A binder for this site on the thermonuclease family protein from Oleomonas cavernae had to fit a surface made largely of loops, where arginines alternate with acidic residues and aromatic rings lie nearby. Such a surface offers charges of both signs, exposed backbone and small nonpolar patches, all close together. All structures and effects described here came from computation, and none was measured experimentally.

Target sequence: MLAVFEPGPPTPPGAVVGRASVVDGDTIEIHGERIRMFGIDAPESGQLCQDAKGSDYRCSQQAANHLDGLIGWSTVSCEGSERDRYGRLIATCTARGQDLSEKMVRDGWAMAFTRYSSRYVGAEAAAKAAGNGIWTGSFTPPWEWREAHR

Starting binder, a 75-residue minibinder: QREYSDEEDEELYRELENEPGGRWALEKLREAGILVKNDAKARKVFARFMRKQAEEDPPGTPIPEKLLAELIRAQ

Backbone model:
């Protein structure tokens, strides 16, 4: 059955490596480990955004679908050493040599979480200037939406 | 800030001890030589800190275990 029992090299300390399933636009799961992607905030479950014509769309689902597409069948490597109150690993995740947080922000499906880090503010400015993703229309920032719906 | 009774602090500590984030933080403190479970003042500082963080910080904010260790040692 599992003739492949030769695992790859040991994961470096603080890294989680494997196939990821997408939970939402800023959260993935690898081998049962919930991982909160560093430095970004994606639309919340149930959150709606407005497109360029002012029509509602499910931006949380679009963000999750986009992240799933970025990952594809690639192995994801997440490095981080801190956890949030829910026990999720807070990590910088890469797939195919790309920082997934950076791509999500640049493609307009997450915002830079500047309370936490300035790392992705440049990617956000680029997404806004290009009208990518949620920047094609209007939206409530995810942290404001979350506060209003607590 | 509302003052909390010792009983309220102990109850919160027991809840945190059974939550993934709380367990992780306690393990980090243990690795740093701080045995929170055995010290009532440490349990009080830990419980109050974690509650304040949960009330004030958005989801996905890291637990600052090194700062927490410093606060407990400063007791």
């Amino acid at each position: 059955m599992l003739a492949v029992f030769e695992p790859g090299p040991p994961t470096p300390p603080g890294a989680v490596v494997g196939r990821a399933s997408v939970v939402d636009g800023d959260t993935i799961e690898i081998h049962g480990e919930r991982i909160r992607m560093f430095g970004i905030d994606a639309p919340e479950s149930g959150q709606l955004c407005q497109d360029a014509k002012g029509s509602d769309y499910r931006c949380s689902q679009q963000a999750a679908n986009h992240l799933d597409g970025l990952i594809g069948w690639s192995t994801v490597s997440c490095e981080g050493s801190e956890r949030d109150r829910y026990g999720r690993l807070i990590a910088t995740c890469t797939a195919r040599g790309q920082d997934l947080s950076e791509k999500m922000v640049r493609d307009g499906w997450a915002m830079a979480f500047t309370r936490y880090s300035s790392r992705y503010v440049g990617a956000e400015a680029a997404a806004k200037a290009a009208g990518n993703g949620i920047w094609t229309g209007s939206f409530t920032p995810p942290w404001e939406w979350r506060e209003a719906h607590r | 800030q509302r003052e909390y009774s010792d009983e309220e602090d102990e109850e919160l500590y027991r809840e945190l001890e059974n939550e993934p984030g709380g367990r992780w933080a306690l393990e980090k403190l243990r690795e740093a030589g701080i045995l929170v479970k055995n010290d009532a003042k440490a349990r009080k500082v830990f419980a109050r800190f974690m509650r304040k963080q949960a009330e004030e910080d958005p989801p996905g904010t890291p637990i600052p275990e090194k700062l927490l260790a410093e606060l407990i040692r400063a007791q």

The starting binder met the target mainly through a loop spanning its residues 57 to 63, with further contacts from E19, W24 and A54. Each round tested one substitution on the parent, the best design up to that point.

Round 1 changed M to E at position 50, in the binder's third helix, and the variant was predicted to lose affinity. M50 had only grazed target R85. Although glutamate could in principle pair with that arginine, no reliable bound structure emerged, and so slight a contact did not explain the loss.

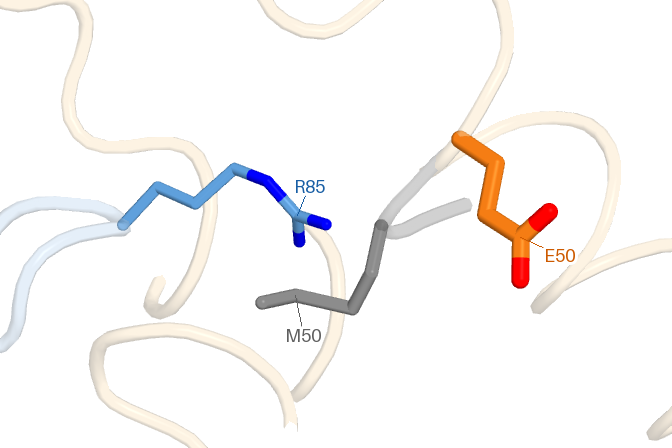
M to E at position 50, overlaid on the parent's pose near target R85, with the old side chain gray, the new one orange and target residues blue. Each close-up shows one of several predicted models, with close polar atoms joined by dashes; the description keeps to bonds found in a majority of the models.

Round 2 replaced G with I at loop position 60, and the predicted verdict was an impaired binder. The backbone of G60 had hydrogen-bonded to target D84, whereas the variant could not be placed with confidence. A branched side chain may have crowded the site or disfavored a backbone conformation open to glycine.

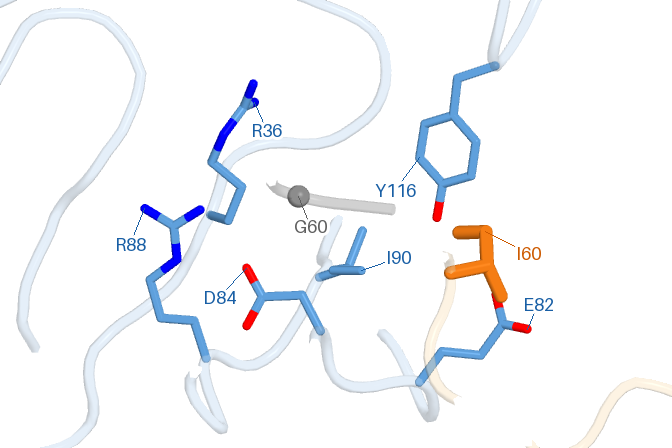
G to I at position 60, overlaid on the parent's pose, with target R36, D84, R88 and I90.

Carrying P to I at loop position 59, the round 3 variant was probably a weaker binder than the parent. P59 had rested against target Y86 and R146. Isoleucine preserved nonpolar character but gave no dependable pose, suggesting that the shape or rigidity of the proline ring mattered.

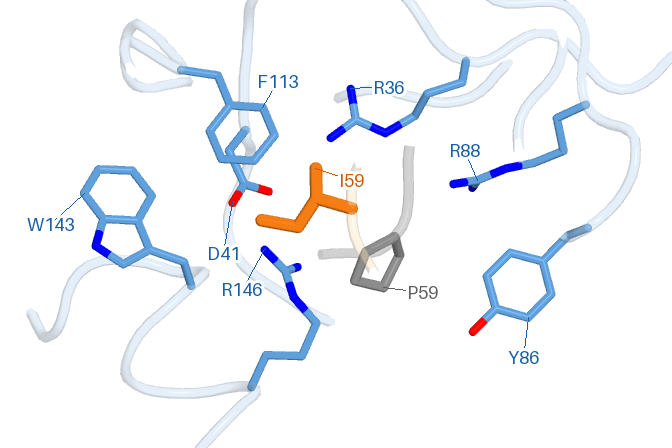
P to I at position 59, overlaid on the parent's pose, with target Y86, R88 and R146.

For W to Y at position 24, tested in round 4, predicted binding was lower. This second-helix tryptophan had lain against target E82 and R83, and the variant's placement was uncertain. The smaller tyrosine ring may have covered those long side chains less well.

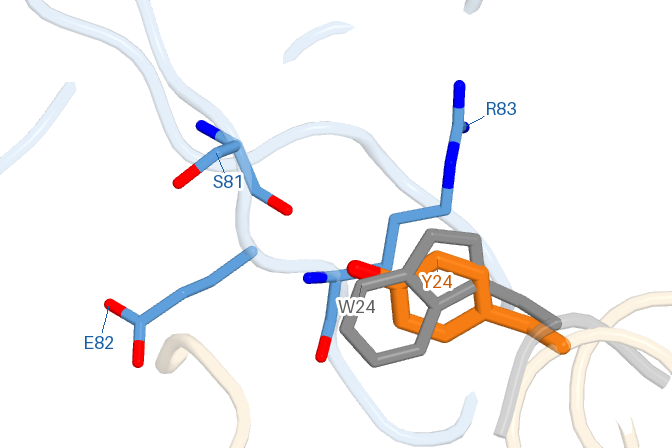
W to Y at position 24, overlaid on the parent's pose, with target S81, E82 and R83.

With G to H at position 60 in round 5, binding was expected to be reduced. No trustworthy complex formed to show the backbone bond to target D84. A polar ring thus fared like isoleucine, pointing to bulk or backbone geometry more than polarity.

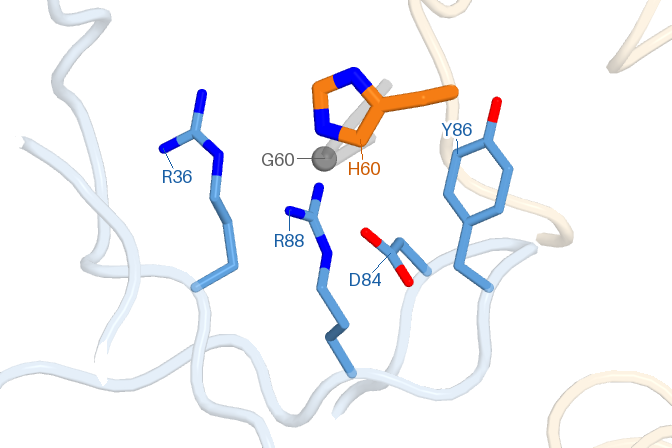
G to H at position 60, overlaid on the parent's pose, with target R36, D84, Y86 and R88.

Round 6 changed E to L at position 56, in the third helix, and affinity was predicted to fall. E56 had made only marginal contact with target R115, and the variant had no well-defined binding mode. Removing an acid near that arginine may have contributed, but the contacts left the cause open.

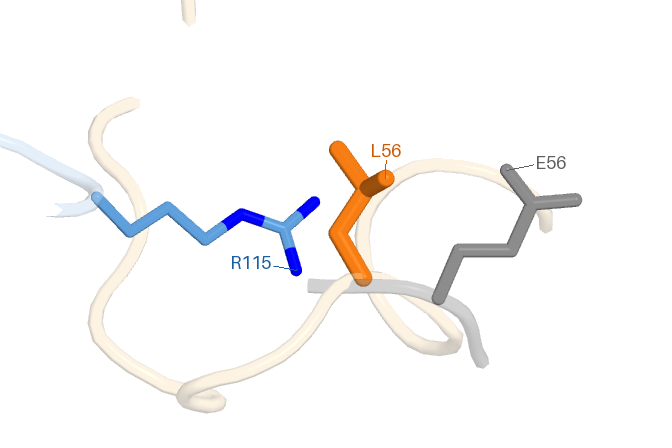
E to L at position 56, overlaid on the parent's pose, with target R115.

Round 7 substituted E to D at loop position 19 and gave a binder modelled as impaired. E19 had formed a salt bridge with target R85, and the variant yielded no reliable pose. Aspartate kept the charge but was one methylene shorter, so it may have lacked the reach.

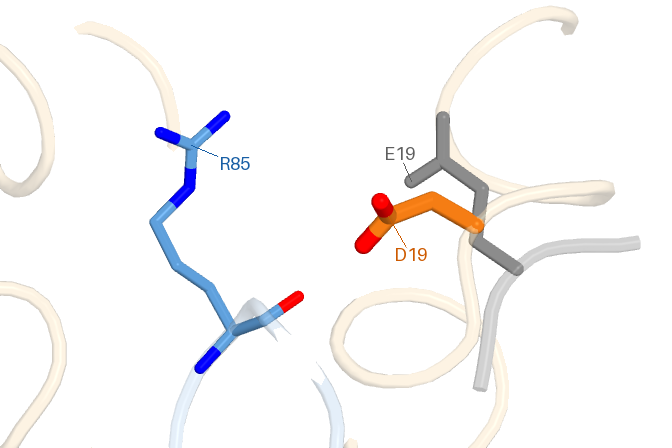
E to D at position 19, with target R85.

Carrying I to M at loop position 63, the round 8 variant was predicted to bind more weakly. I63 had joined its backbone to that of target R83 by a hydrogen bond while nestling against D84 and R85. The methionine variant could not be positioned reliably, perhaps because a flexible, unbranched side chain supported this pairing less well.

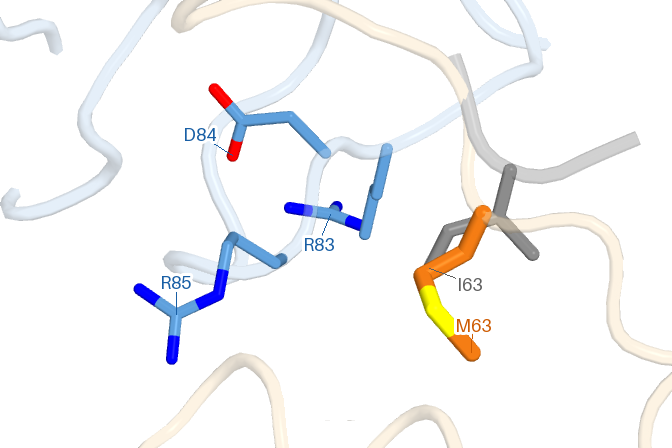
I to M at position 63, with target R83, D84 and R85.

For P to N at position 59, in round 9, computed binding was lower. The contacts with target Y86 and R146 gave way to an uncertain pose. Polar and nonpolar replacements had now both fallen short, consistent with a need for proline itself.

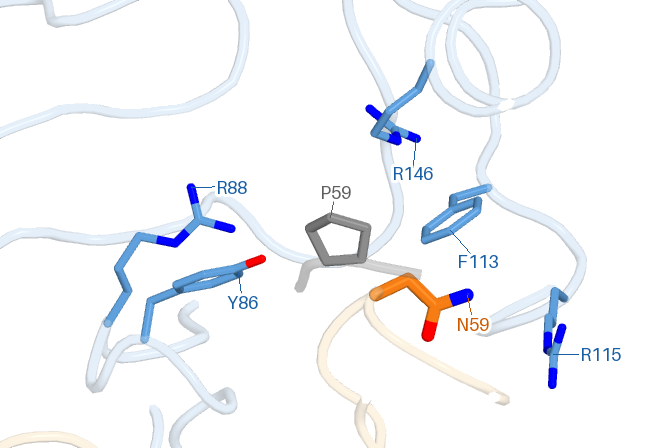
P to N at position 59, overlaid on the parent's pose, with target Y86, F113 and R146.

With D to F at loop position 57 in round 10, predicted binding was enhanced, and this variant became the parent. D57 had formed a salt bridge with target R115, whereas F57 made a backbone hydrogen bond to target R85. Because the new bond did not involve the ring, the gain may have come from a better-seated loop, which apparently outweighed the lost ion pair.

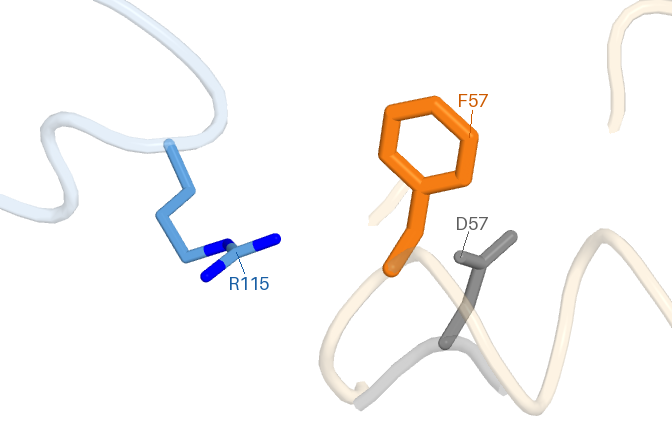
D to F at position 57, with target R115.

Round 11 changed G to K at position 60, and the variant was predicted to lose much of the new parent's affinity. Lysine might have complemented target D84, to which the glycine backbone had bonded, but no credible complex resulted. A suitable charge apparently could not make up for adding a side chain here.

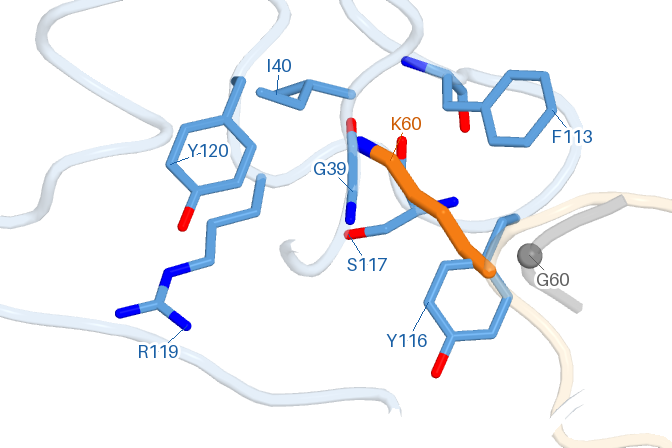
G to K at position 60, overlaid on the parent's pose, with target F113, Y116 and Y120.

Round 12 replaced I with A at position 63, and the predicted verdict was a severely impaired binder. Alanine could in principle still bond to the backbone of target R83, yet the pose became unreliable. The isoleucine side chain, lying against target D84 and R85, probably helped hold that bond in place.

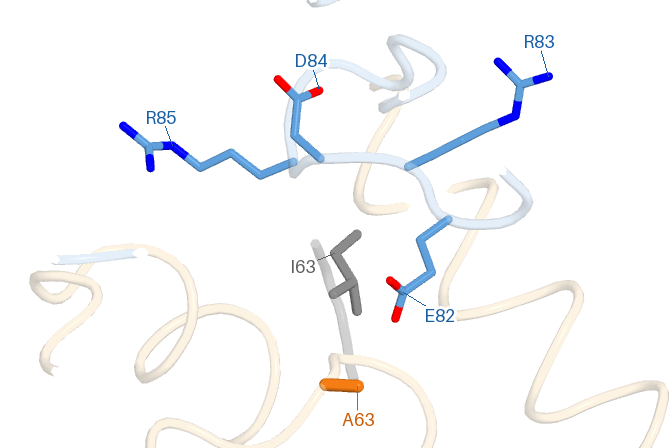
I to A at position 63, overlaid on the parent's pose, with target R83, D84 and R85.

Carrying G to R at position 60, the round 13 variant was expected to be a far weaker binder. Once again, the glycine's bond to target D84 was exchanged for an ill-defined complex. Nonpolar, aromatic and basic residues had all been disfavored, suggesting a lack of room or a need for glycine's backbone freedom.

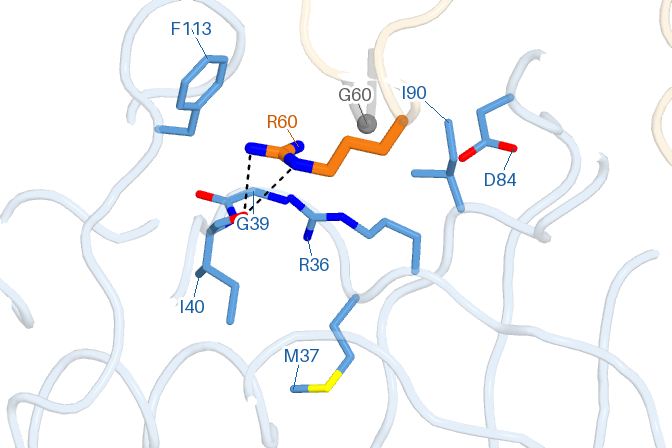
G to R at position 60, with target R36, D84, I90 and F113.

For E to W at position 65, in the fourth helix, round 14 predicted much higher binding, and the variant became the parent. E65 had sat near the like-charged target E82, while W65 made no persistent target contact. Elsewhere, binder P58 gained a backbone hydrogen bond to target R85 and contact with target Y116. Binder T61 also hydrogen-bonded to Y116, while binder P62 lost its contact with that ring. Relief of repulsion probably let the loop settle differently, although whether tryptophan in particular was needed remained untested.

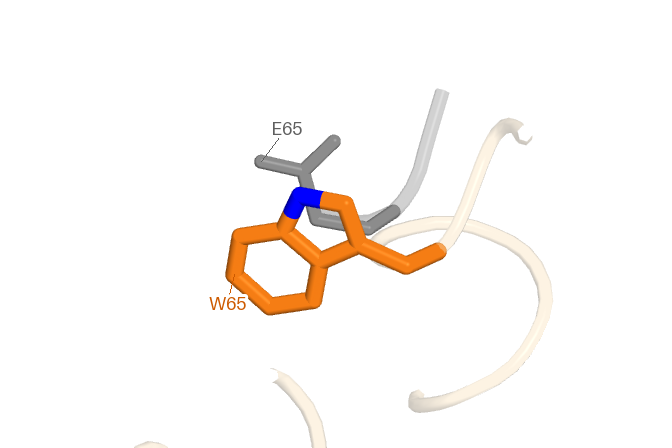
E to W at position 65, with no target residue close enough to be drawn.

With W to Y at position 24 applied to this parent in round 15, binding was again expected to be reduced. This time Y24 visibly kept the contacts with target E82 and R83 and added a hydrogen bond to the backbone of target S81. The extra bond apparently did not compensate for losing the broader indole surface.

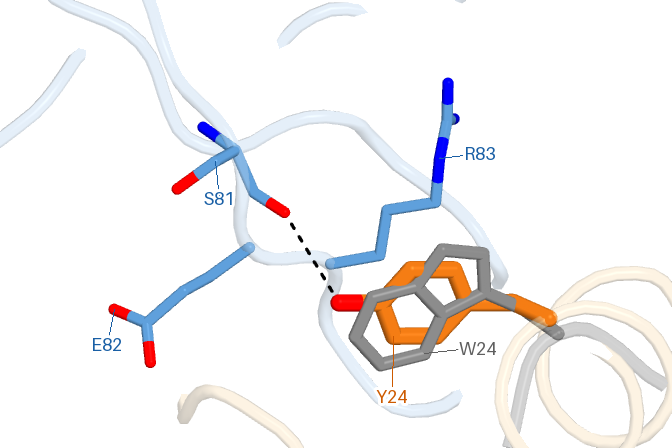
W to Y at position 24, with target S81, E82 and R83.

Round 16 changed I to V at position 63, and the variant was predicted to lose affinity. V63 retained the backbone bond to target R83 and the contacts with D84 and R85, while target Y116 traded contact with binder P58 for binder P62. Together with methionine and alanine, this suggested that both the branching and the size of isoleucine mattered.

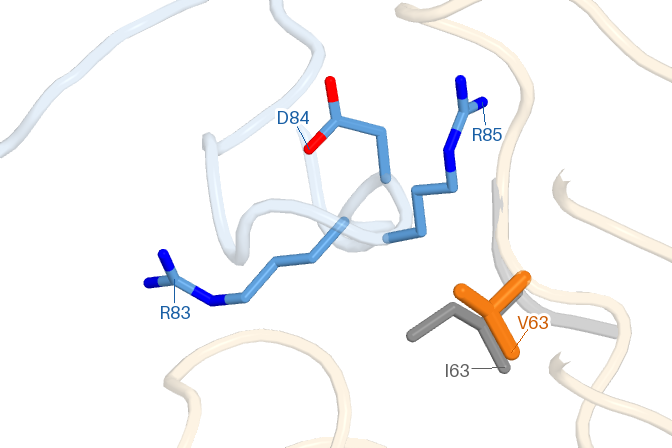
I to V at position 63, with target R83, D84 and R85.

Round 17 substituted E to R at position 15, in the first helix, and the predicted verdict was an improved binder, so the substitution was kept. Neither residue touched the target consistently, and the only contact change was that binder P58 no longer lay against target Y116. The contacts did not explain the gain, which might have reflected an effect within the acid-rich first helix.

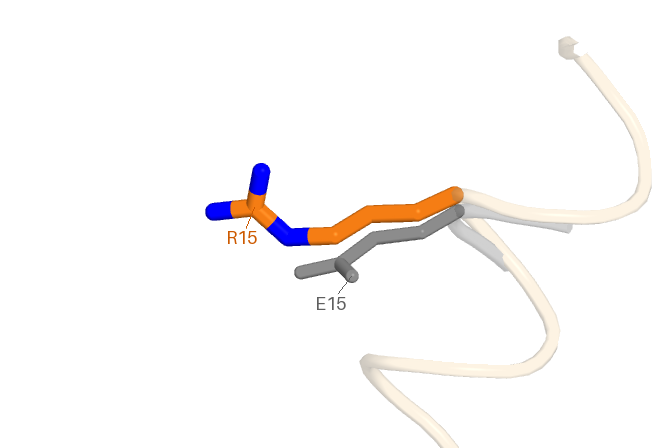
E to R at position 15, with no target residue close enough to be drawn.

The best design therefore carried D to F at position 57, E to W at position 65 and E to R at position 15. Its interface was modelled with confidence, and it was predicted to bind far better than the starting design.

Final binder: QREYSDEEDEELYRRLENEPGGRWALEKLREAGILVKNDAKARKVFARFMRKQAEEFPPGTPIPWKLLAELIRAQ

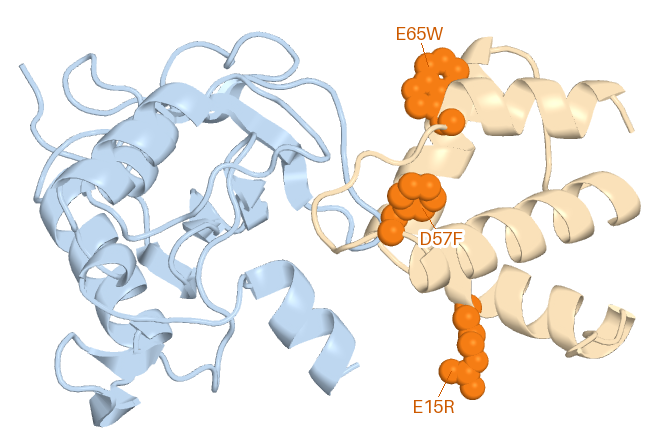
The final complex, with the target pale blue, the binder pale orange and the side chains that differ from the start as orange spheres.

Overall, the predictions favored a binder loop that hydrogen-bonded to the target through its backbone. In the final model, binder E56 bonded in this way to target R115, F57 and P58 to R85, G60 to D84, and I63 to R83. Nonpolar surfaces lay around these bonds: binder W24 against target E82 and R83, A54 against R85, P58 against F113, P59 against Y86 and R146, and P62 against E82, I90 and Y116.

Among the residues tested, the preferred ones were glycine at binder position 60, proline at 59, isoleucine at 63, the large tryptophan ring at 24 and phenylalanine over aspartate at 57. Keeping E19, M50 and E56 was also favored, although the E19 salt bridge was not among the final contacts, and arginine was preferred at 15 for unclear reasons. The predictions argued against bulk at position 60, smaller or unbranched side chains at 63, and an acid at 65 near target E82. They also cautioned against judging a substitution only by the salt bridge or hydrogen bond it might add.